Side-chain replacements in a nanobody against a Planctomycetota peroxiredoxin

The starting design was a nanobody modelled against a helix and a neighbouring loop of a thioredoxin-dependent peroxiredoxin from Planctomycetota. All structures and binding outcomes described here came from computation, and none from experiment.

Target sequence: MASLQVGDLVPDLSGTDQSGRTVRLSDFRGQCVVLFFYPKNNTPVCTQEACRFRDLHEEFVEENTVVIGVSGDSEASHQQFADKQRLPYVLISDSAGTWRGAFGVPRMLALFPGRVTYVVDPEGRIRHITNSAMNAQRHVDEAREAVRAIRGQAGG

Starting nanobody: QVQLQESGGGLVQAGGSLRLSCAASGRITFISRMGWYRQAPGKERELVATILYSGRTKYADSVRGRFTIARDNAKNTVYLQMNSLNPEDTAVYYCNARAVYNYYRDSIDYWGQGTQVTVSS

Modelled complex:
Amino acid sequence: MASLQVGDLVPDLSGTDQSGRTVRLSDFRGQCVVLFFYPKNNTPVCTQEACRFRDLHEEFVEENTVVIGVSGDSEASHQQFADKQRLPYVLISDSAGTWRGAFGVPRMLALFPGRVTYVVDPEGRIRHITNSAMNAQRHVDEAREAVRAIRGQAGG
Amino acid sequence: QVQLQESGGGLVQAGGSLRLSCAASGRITFISRMGWYRQAPGKERELVATILYSGRTKYADSVRGRFTIARDNAKNTVYLQMNSLNPEDTAVYYCNARAVYNYYRDSIDYWGQGTQVTVSS
């Protein structure tokens, strides 16, 4: 399946968050979405990435932006991870790989789940993609910059 | 439920300093913003300063340069260092904390009971 690119419309996927609630991507039309795919809960880079997104939570809220994390971990694992790290945003359980497959998320070294962040505009189109296996801060910095650029074009 | 406990208020001479602190306790998930508001006799409650989890701050013009807000995220505690106090700073100071629940969509503002600051001339 081909990877989604900047300019592509994100597919209307639904999944289950850490509280067992159904989340659909189309529910967020009208807002920016930062959708970050990460390999696995409770590992060092993934934890750093998740916590850095948490630290900027209110800044994303100020820009009318929702943060969503996606990994193949179970709902229970996501709940434990979010409780432990005090994560205030949605974590989607992609245990079947449906979300990764629909986005065509590139793998690390062709073998492992990749670390890729998509910034989606209010019309549902991808405006920025960060692909970095080891640099958690880059994912967060680039997402913040991309969201600000989208909101600044709308004239704030 | 989150409970806020303020401390550090009192009587001080003009030109003096006070440090307020406020600790959050209870069922705490994530406190995205903490801050201080004040209400002087006969006036509406007004913002003094806020600080986000990220460390970004905002100050009322009347206190800029004299007051400093800081927070300790590990202790869920916010501080207000008040320097160069004048009688116009006399007010009840209220701690505020915004707690986030249910994956970002539900937020609740909690308020402390308030602590009196009195600046004599």

Numbering runs sequentially along each chain, without an antibody scheme. The target's helix presented an acidic face centred on E58, which formed salt bridges with binder R33 and R98, accepted a hydrogen bond from S32 and lay against L52. Next door, target E59 paired with S54 and R56 of CDR2, while binder Y53 rested on target R54 and D55. Binder F30 and V100 covered target H57 and P88, and the CDR3 tyrosines Y103 and Y104 followed the target loop from P88 to V90. Every replacement was made in the binder, and each mutant was compared with the incumbent, the best design up to that point.

1. The first mutant combined V to I at position 100 with N to E at position 102, both in CDR3. Predicted affinity fell. I100 covered target H57 and P88 just as valine had, and E102 turned a glancing contact with target R21 into a salt bridge. These contacts did not explain the loss, and neither replacement was kept.

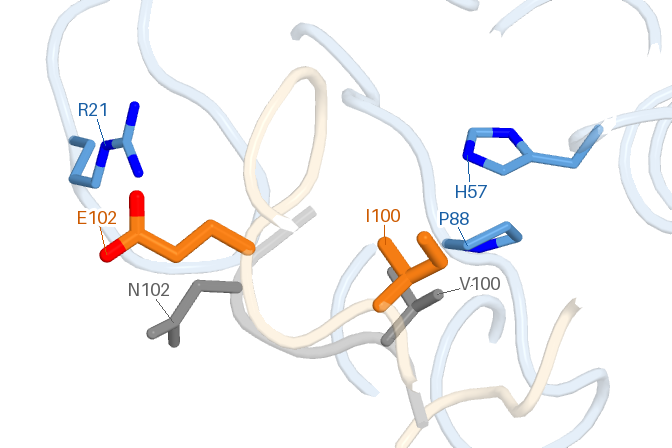
V to I at position 100 and N to E at position 102 near target R21, H57 and P88, with old side chains gray, new ones orange and target residues blue. Each close-up shows one of several predicted models, with close polar atoms joined by dashes; the text goes by what most predictions agree on, which may be fewer bonds.

2. With R to Y at position 98, the mutant underperformed in silico. The arginine had formed a salt bridge from CDR3 to target E58, and with tyrosine no reliable binding mode emerged. A neutral ring cannot balance a carboxylate's charge, so the lost pairing was the likely cause.

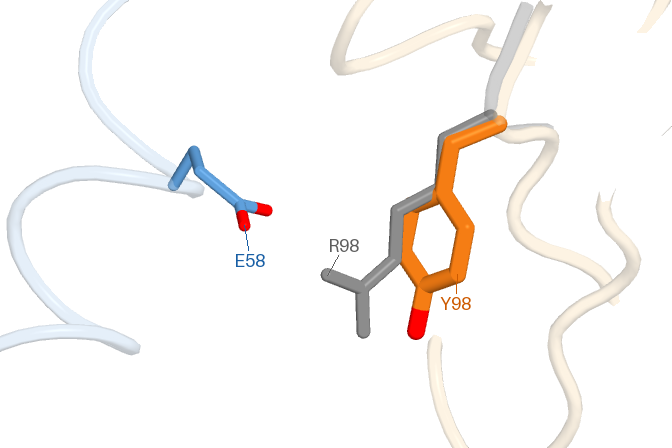
R to Y at position 98, shown with target E58.

3. S to T at position 32 came together with Y to F at position 53. Predicted affinity was essentially unchanged, and the incumbent stayed. T32 retained a hydroxyl and the hydrogen bond to target E58, but now packed against H57. F53 still lay on target D55 but left R54. Elsewhere, binder F30 lost its hold on target H57 and P88 while CDR3 found new contacts, so gains and losses may have cancelled.

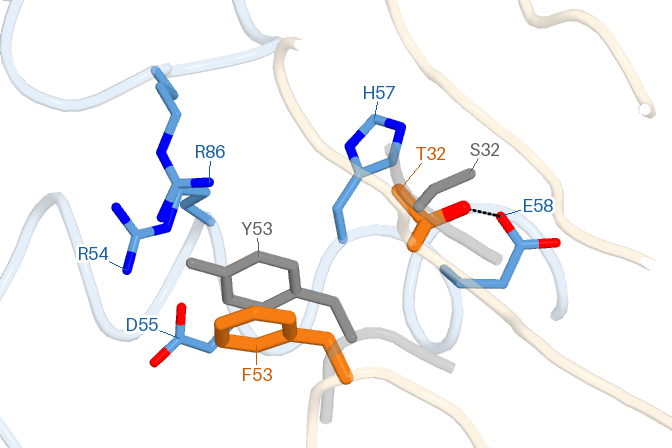
Y to F at position 53 and S to T at position 32, with target R54, D55, H57, E58 and R86.

4. For F to Y at position 30, in CDR1, predicted affinity was far lower. The phenylalanine had nestled among target R54, H57 and P88, whereas the tyrosine mutant could not be placed with confidence. The only difference was a hydroxyl, which suggested that this niche lacked either room or a polar partner at the tip of the ring.

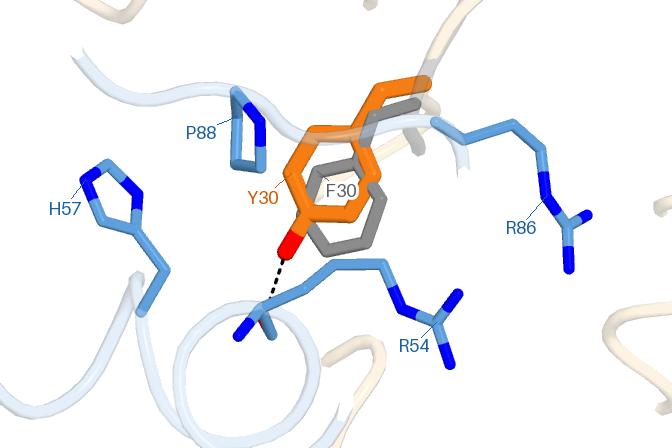
F to Y at position 30 beside target R54, H57, R86 and P88.

5. This mutant carried S to D at position 54 and R to S at position 105. Predicted affinity rose sharply, and it became the incumbent. Binder D54 gave up the serine's hydrogen bond to target E59 and packed on D55, with its negative charge close to E59, hardly an obvious advantage. Position 105 only grazed the target before and after. Around them, binder Y104 gained a hydrogen bond to target D17, Y103 reached P88, and R56 was no longer near the like-charged target R148. Removing a long arginine may have let CDR3 settle, but this mutant could not separate the two replacements.

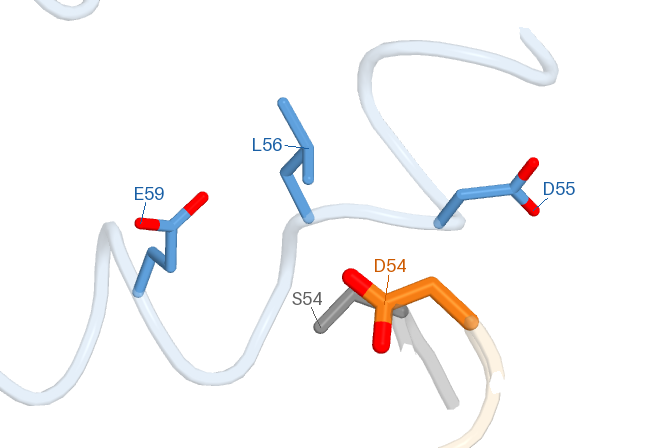
S to D at position 54, with target D55, L56 and E59.

6. T to F at position 29 lowered predicted affinity. The threonine had made no lasting contact, and the phenylalanine lay across target R86, L87 and P88. Such a surface would ordinarily suit an aromatic ring, so the contacts offered no explanation. Threonine stayed.

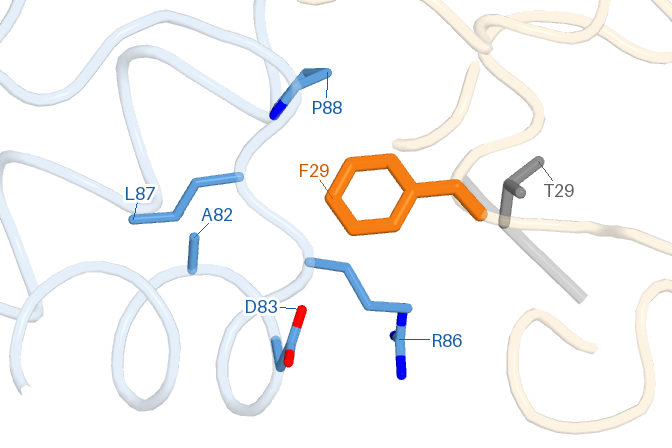
T to F at position 29 near target A82, D83, R86, L87 and P88.

7. The mutant with L to T at position 52 outperformed the incumbent in silico and took its place. Both side chains packed on target E58, but with threonine present, binder R33 also packed against that glutamate, while Y103 left target P88. A smaller, more polar neighbour plausibly suited the charged cluster better and left the arginine more room.

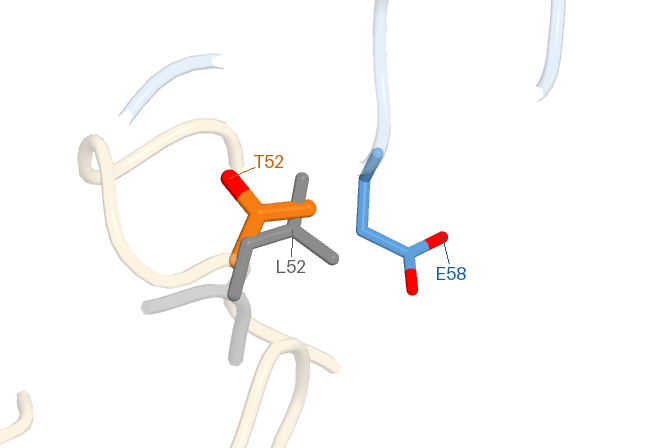
L to T at position 52 next to target E58.

8. S to A at position 32 was paired with Y to F at position 103. Predicted affinity fell steeply. A32 still touched target E58 but could no longer hydrogen-bond to it, and F103 kept target Q18 and Y89 while losing V90. Each replacement removed a hydroxyl. The broken bond to E58 was the more visible defect, although either could have been responsible.

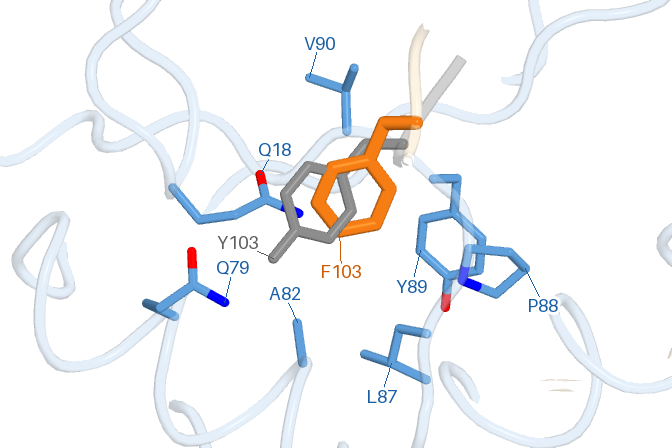
Y to F at position 103, with target Q18, Q79, A82, L87, P88, Y89 and V90.

9. Combining S to N at position 32 with N to S at position 102 gave lower predicted affinity. N32 hydrogen-bonded to both target H57 and E58, and S102, whose predecessor had only brushed target P88, made a backbone hydrogen bond there and packed on H57. However, the nanobody shifted, undoing the packing of binder F30 on target H57, R33 on E58 and Y53 on R54. The new bonds apparently did not repay that disturbance.

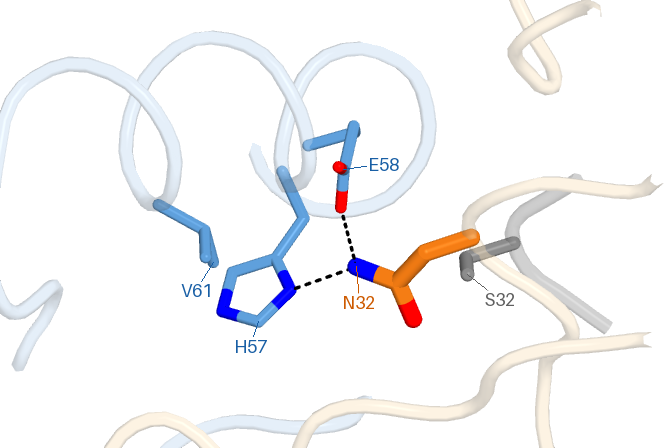
S to N at position 32 beside target H57, E58 and V61.

10. Here the replacements were Y to D at position 53 and S to F at position 105. The mutant underperformed badly in silico. Binder Y53 had covered target R54 and D55 and hydrogen-bonded to R86, while S105 had sat lightly by H57, V61 and P88. The mutant had no dependable pose. A carboxylate beside target D55 or a bulky ring in place of the serine could each have been disruptive.

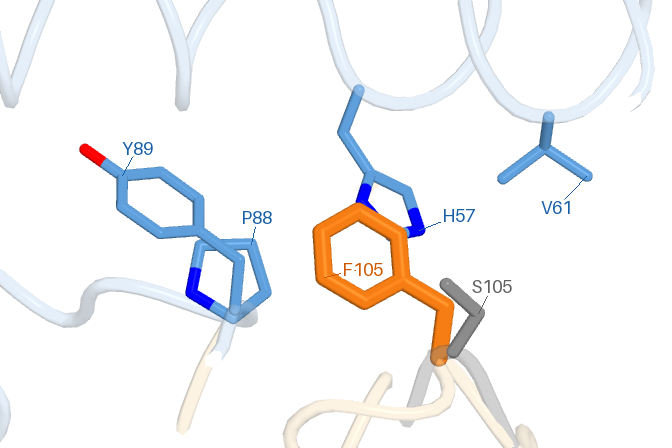
S to F at position 105, with the mutant laid onto the earlier design's pose and target H57, V61, P88 and Y89 drawn.

11. After Y to N at position 103, predicted affinity dropped. The tyrosine had lain against target Q18, Y89 and V90, whereas asparagine barely reached the surface. The pose moved, and neighbouring binder Y104 lost its hydrogen bond to target D17 and its packing on R21 and V90. The large ring seemed to help hold this stretch of CDR3 in place.

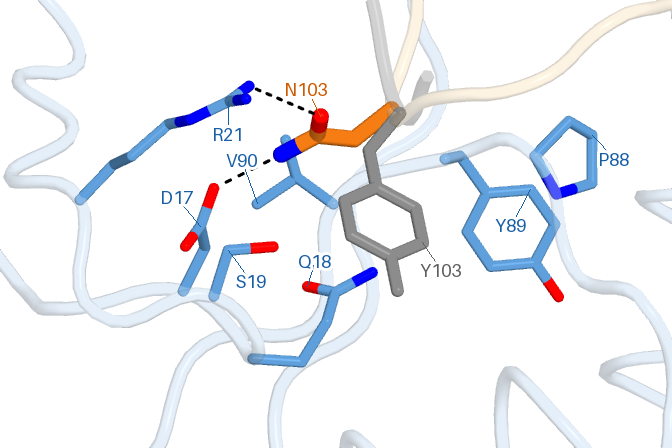
Y to N at position 103, with target D17, Q18, S19, R21, P88, Y89 and V90.

12. F to L at position 30 left predicted affinity lower. Leucine touched the same target residues, R54, H57 and P88, and binder T29 gained packing on R86 and P88. A branched side chain probably matched this niche less well than a flat ring. Taken with the tyrosine mutant, this pointed to a specific preference for phenylalanine.

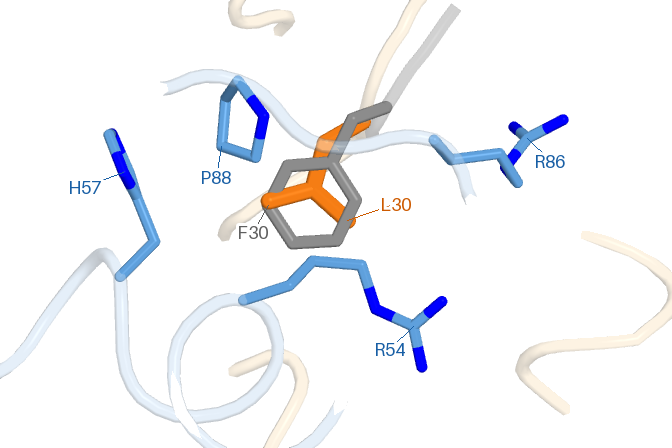
F to L at position 30 among target R54, H57, R86 and P88.

13. T to F at position 29 was tried again, now with T52 in place. Predicted affinity rose, making this the incumbent. Where threonine had skimmed target R86, the ring again covered R86, L87 and P88. This time binder Y103 also rearranged, trading its packing on target Y89 and V90 for packing on A82, a hydrogen bond to D83 and a backbone hydrogen bond with Y89. Only position 52 distinguished this design from mutant 6, so the ring's value appeared to depend on its background, perhaps through the seating of CDR3.

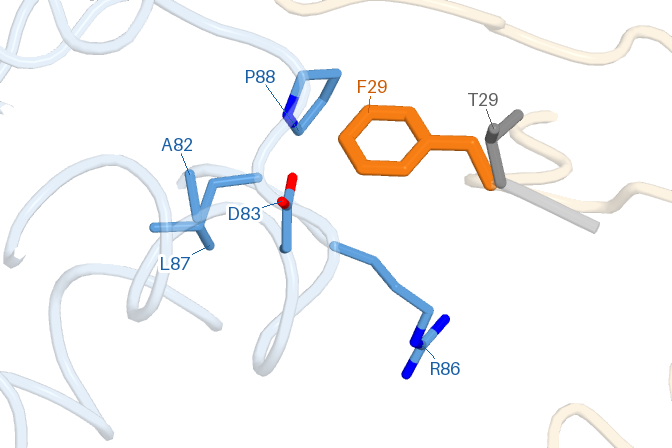
T to F at position 29, shown with target A82, D83, R86, L87 and P88.

14. A mutant with F to N at position 29 and R to N at position 56 underperformed in silico. N29 kept only a faint touch on target R86 in place of the ring's broad contact. Binder N56 made no stable contact, whereas the arginine had formed salt bridges with target E59 and E62. Backbone contacts from CDR3 to target P88 and Y89 also went. Both replacements stripped away interactions, and the loss could not be assigned to just one.

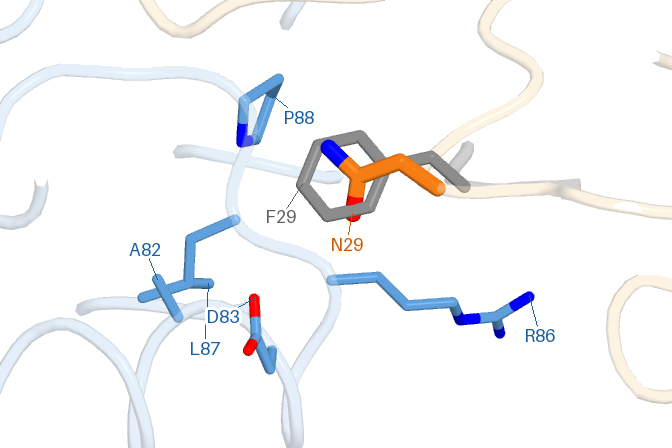
F to N at position 29 near target A82, D83, R86, L87 and P88.

15. Reverting D to S at position 54 left predicted affinity about level, and aspartate was retained. The serine still packed on target L56, made a backbone hydrogen bond with D55 and restored the hydrogen bond to E59, removing the like-charge pairing there. Binder R56, however, came close to the positive target R144. With aspartate dispensable in this background, S105 looked the likelier source of the gain in mutant 5.

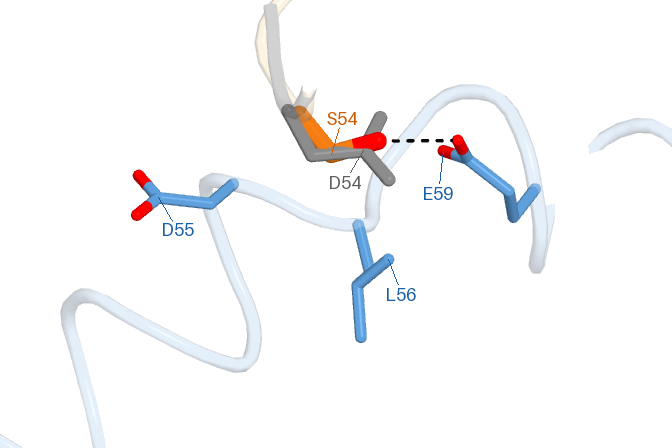
D to S at position 54, with target D55, L56 and E59.

16. V to L at position 100 was combined with Y to F at position 103. Predicted affinity was much lower. L100 kept target H57 but lost P88. F103 lacked the hydroxyl for bonding to target D83, lost the backbone bond with Y89, and moved toward D17, S19, P88 and V90. Binder Y104 lost its grip on target D17 and V90. Both mutants containing F103 fared poorly, which cast suspicion on it, though neither tested it alone.

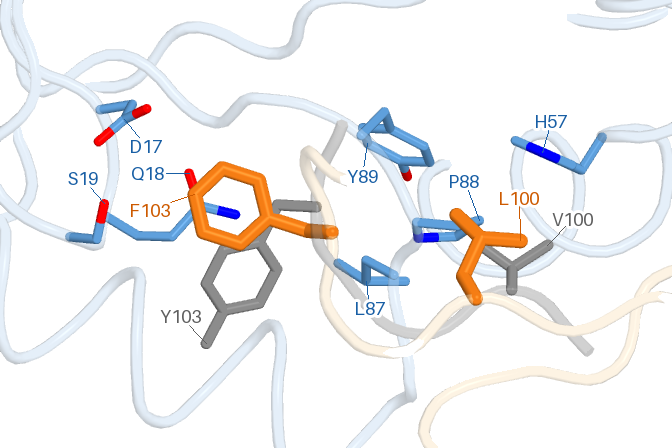
Y to F at position 103 and V to L at position 100, with target D17, Q18, S19, H57, L87, P88 and Y89.

17. R to N at position 56, made alone, caused a large fall in predicted affinity. The short, neutral amide did not replace the salt bridges to target E59 and E62, and binder V100, Y103 and S105 lost contacts as well. This supported a need for a long, positive side chain here. Why the penalty exceeded that of mutant 14, which also lacked F29, was not evident from the contacts.

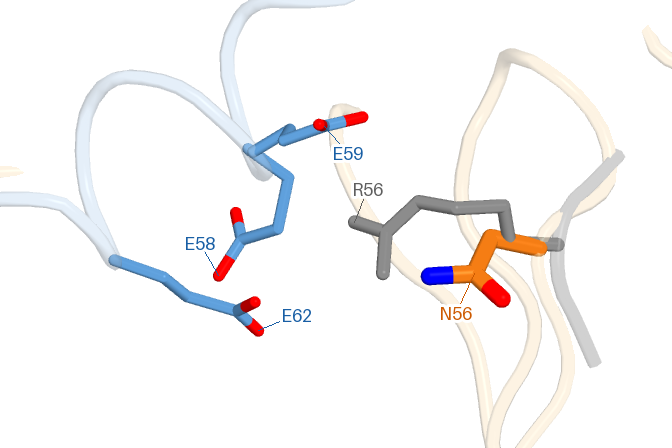
R to N at position 56 beside target E58, E59 and E62.

The best design overall was mutant 13. It carried T to F at position 29, L to T at position 52, S to D at position 54 and R to S at position 105. Its interface was confidently modelled, and its predicted affinity was far higher than that of the starting design.

Final nanobody: QVQLQESGGGLVQAGGSLRLSCAASGRIFFISRMGWYRQAPGKERELVATITYDGRTKYADSVRGRFTIARDNAKNTVYLQMNSLNPEDTAVYYCNARAVYNYYSDSIDYWGQGTQVTVSS

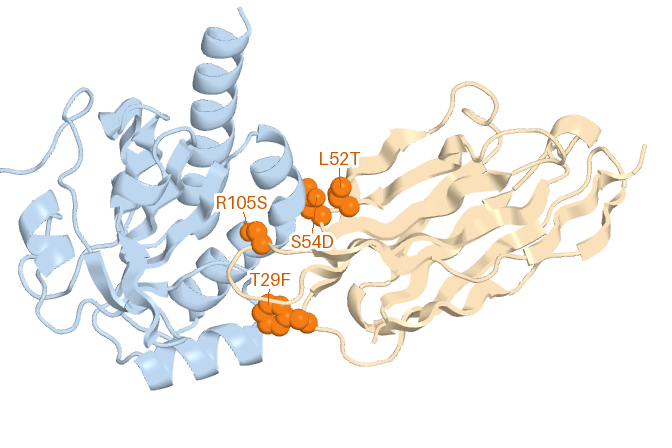
The whole final complex, with the target pale blue, the binder pale orange and the side chains that differ from the start as orange spheres.

Along the target's acidic helix, the predictions favored positive charge and small polar neighbours: binder R33 and R98 on target E58, binder R56 on E59 and E62, a hydroxyl at position 32 and threonine at position 52. Position 54 accepted serine or aspartate. Around target H57 and the loop from R86 to P88, they favored phenylalanine at binder position 30 and, with T52 present, at position 29. The best design also kept V100 there, a ring at position 53 on target D55, and a small serine at position 105. Its Y103 and Y104 combined ring packing with hydrogen bonds to target D83 and D17.

The predictions argued against neutral replacements for binder R56 or R98, tyrosine or leucine at position 30, and asparagine at position 103. Phenylalanine at 103 or 105, aspartate at 53, alanine or asparagine at 32 and larger side chains at 100 were also suspect, but were tested only in pairs. Extra contacts alone did not reliably raise predicted affinity, especially when established ones were displaced.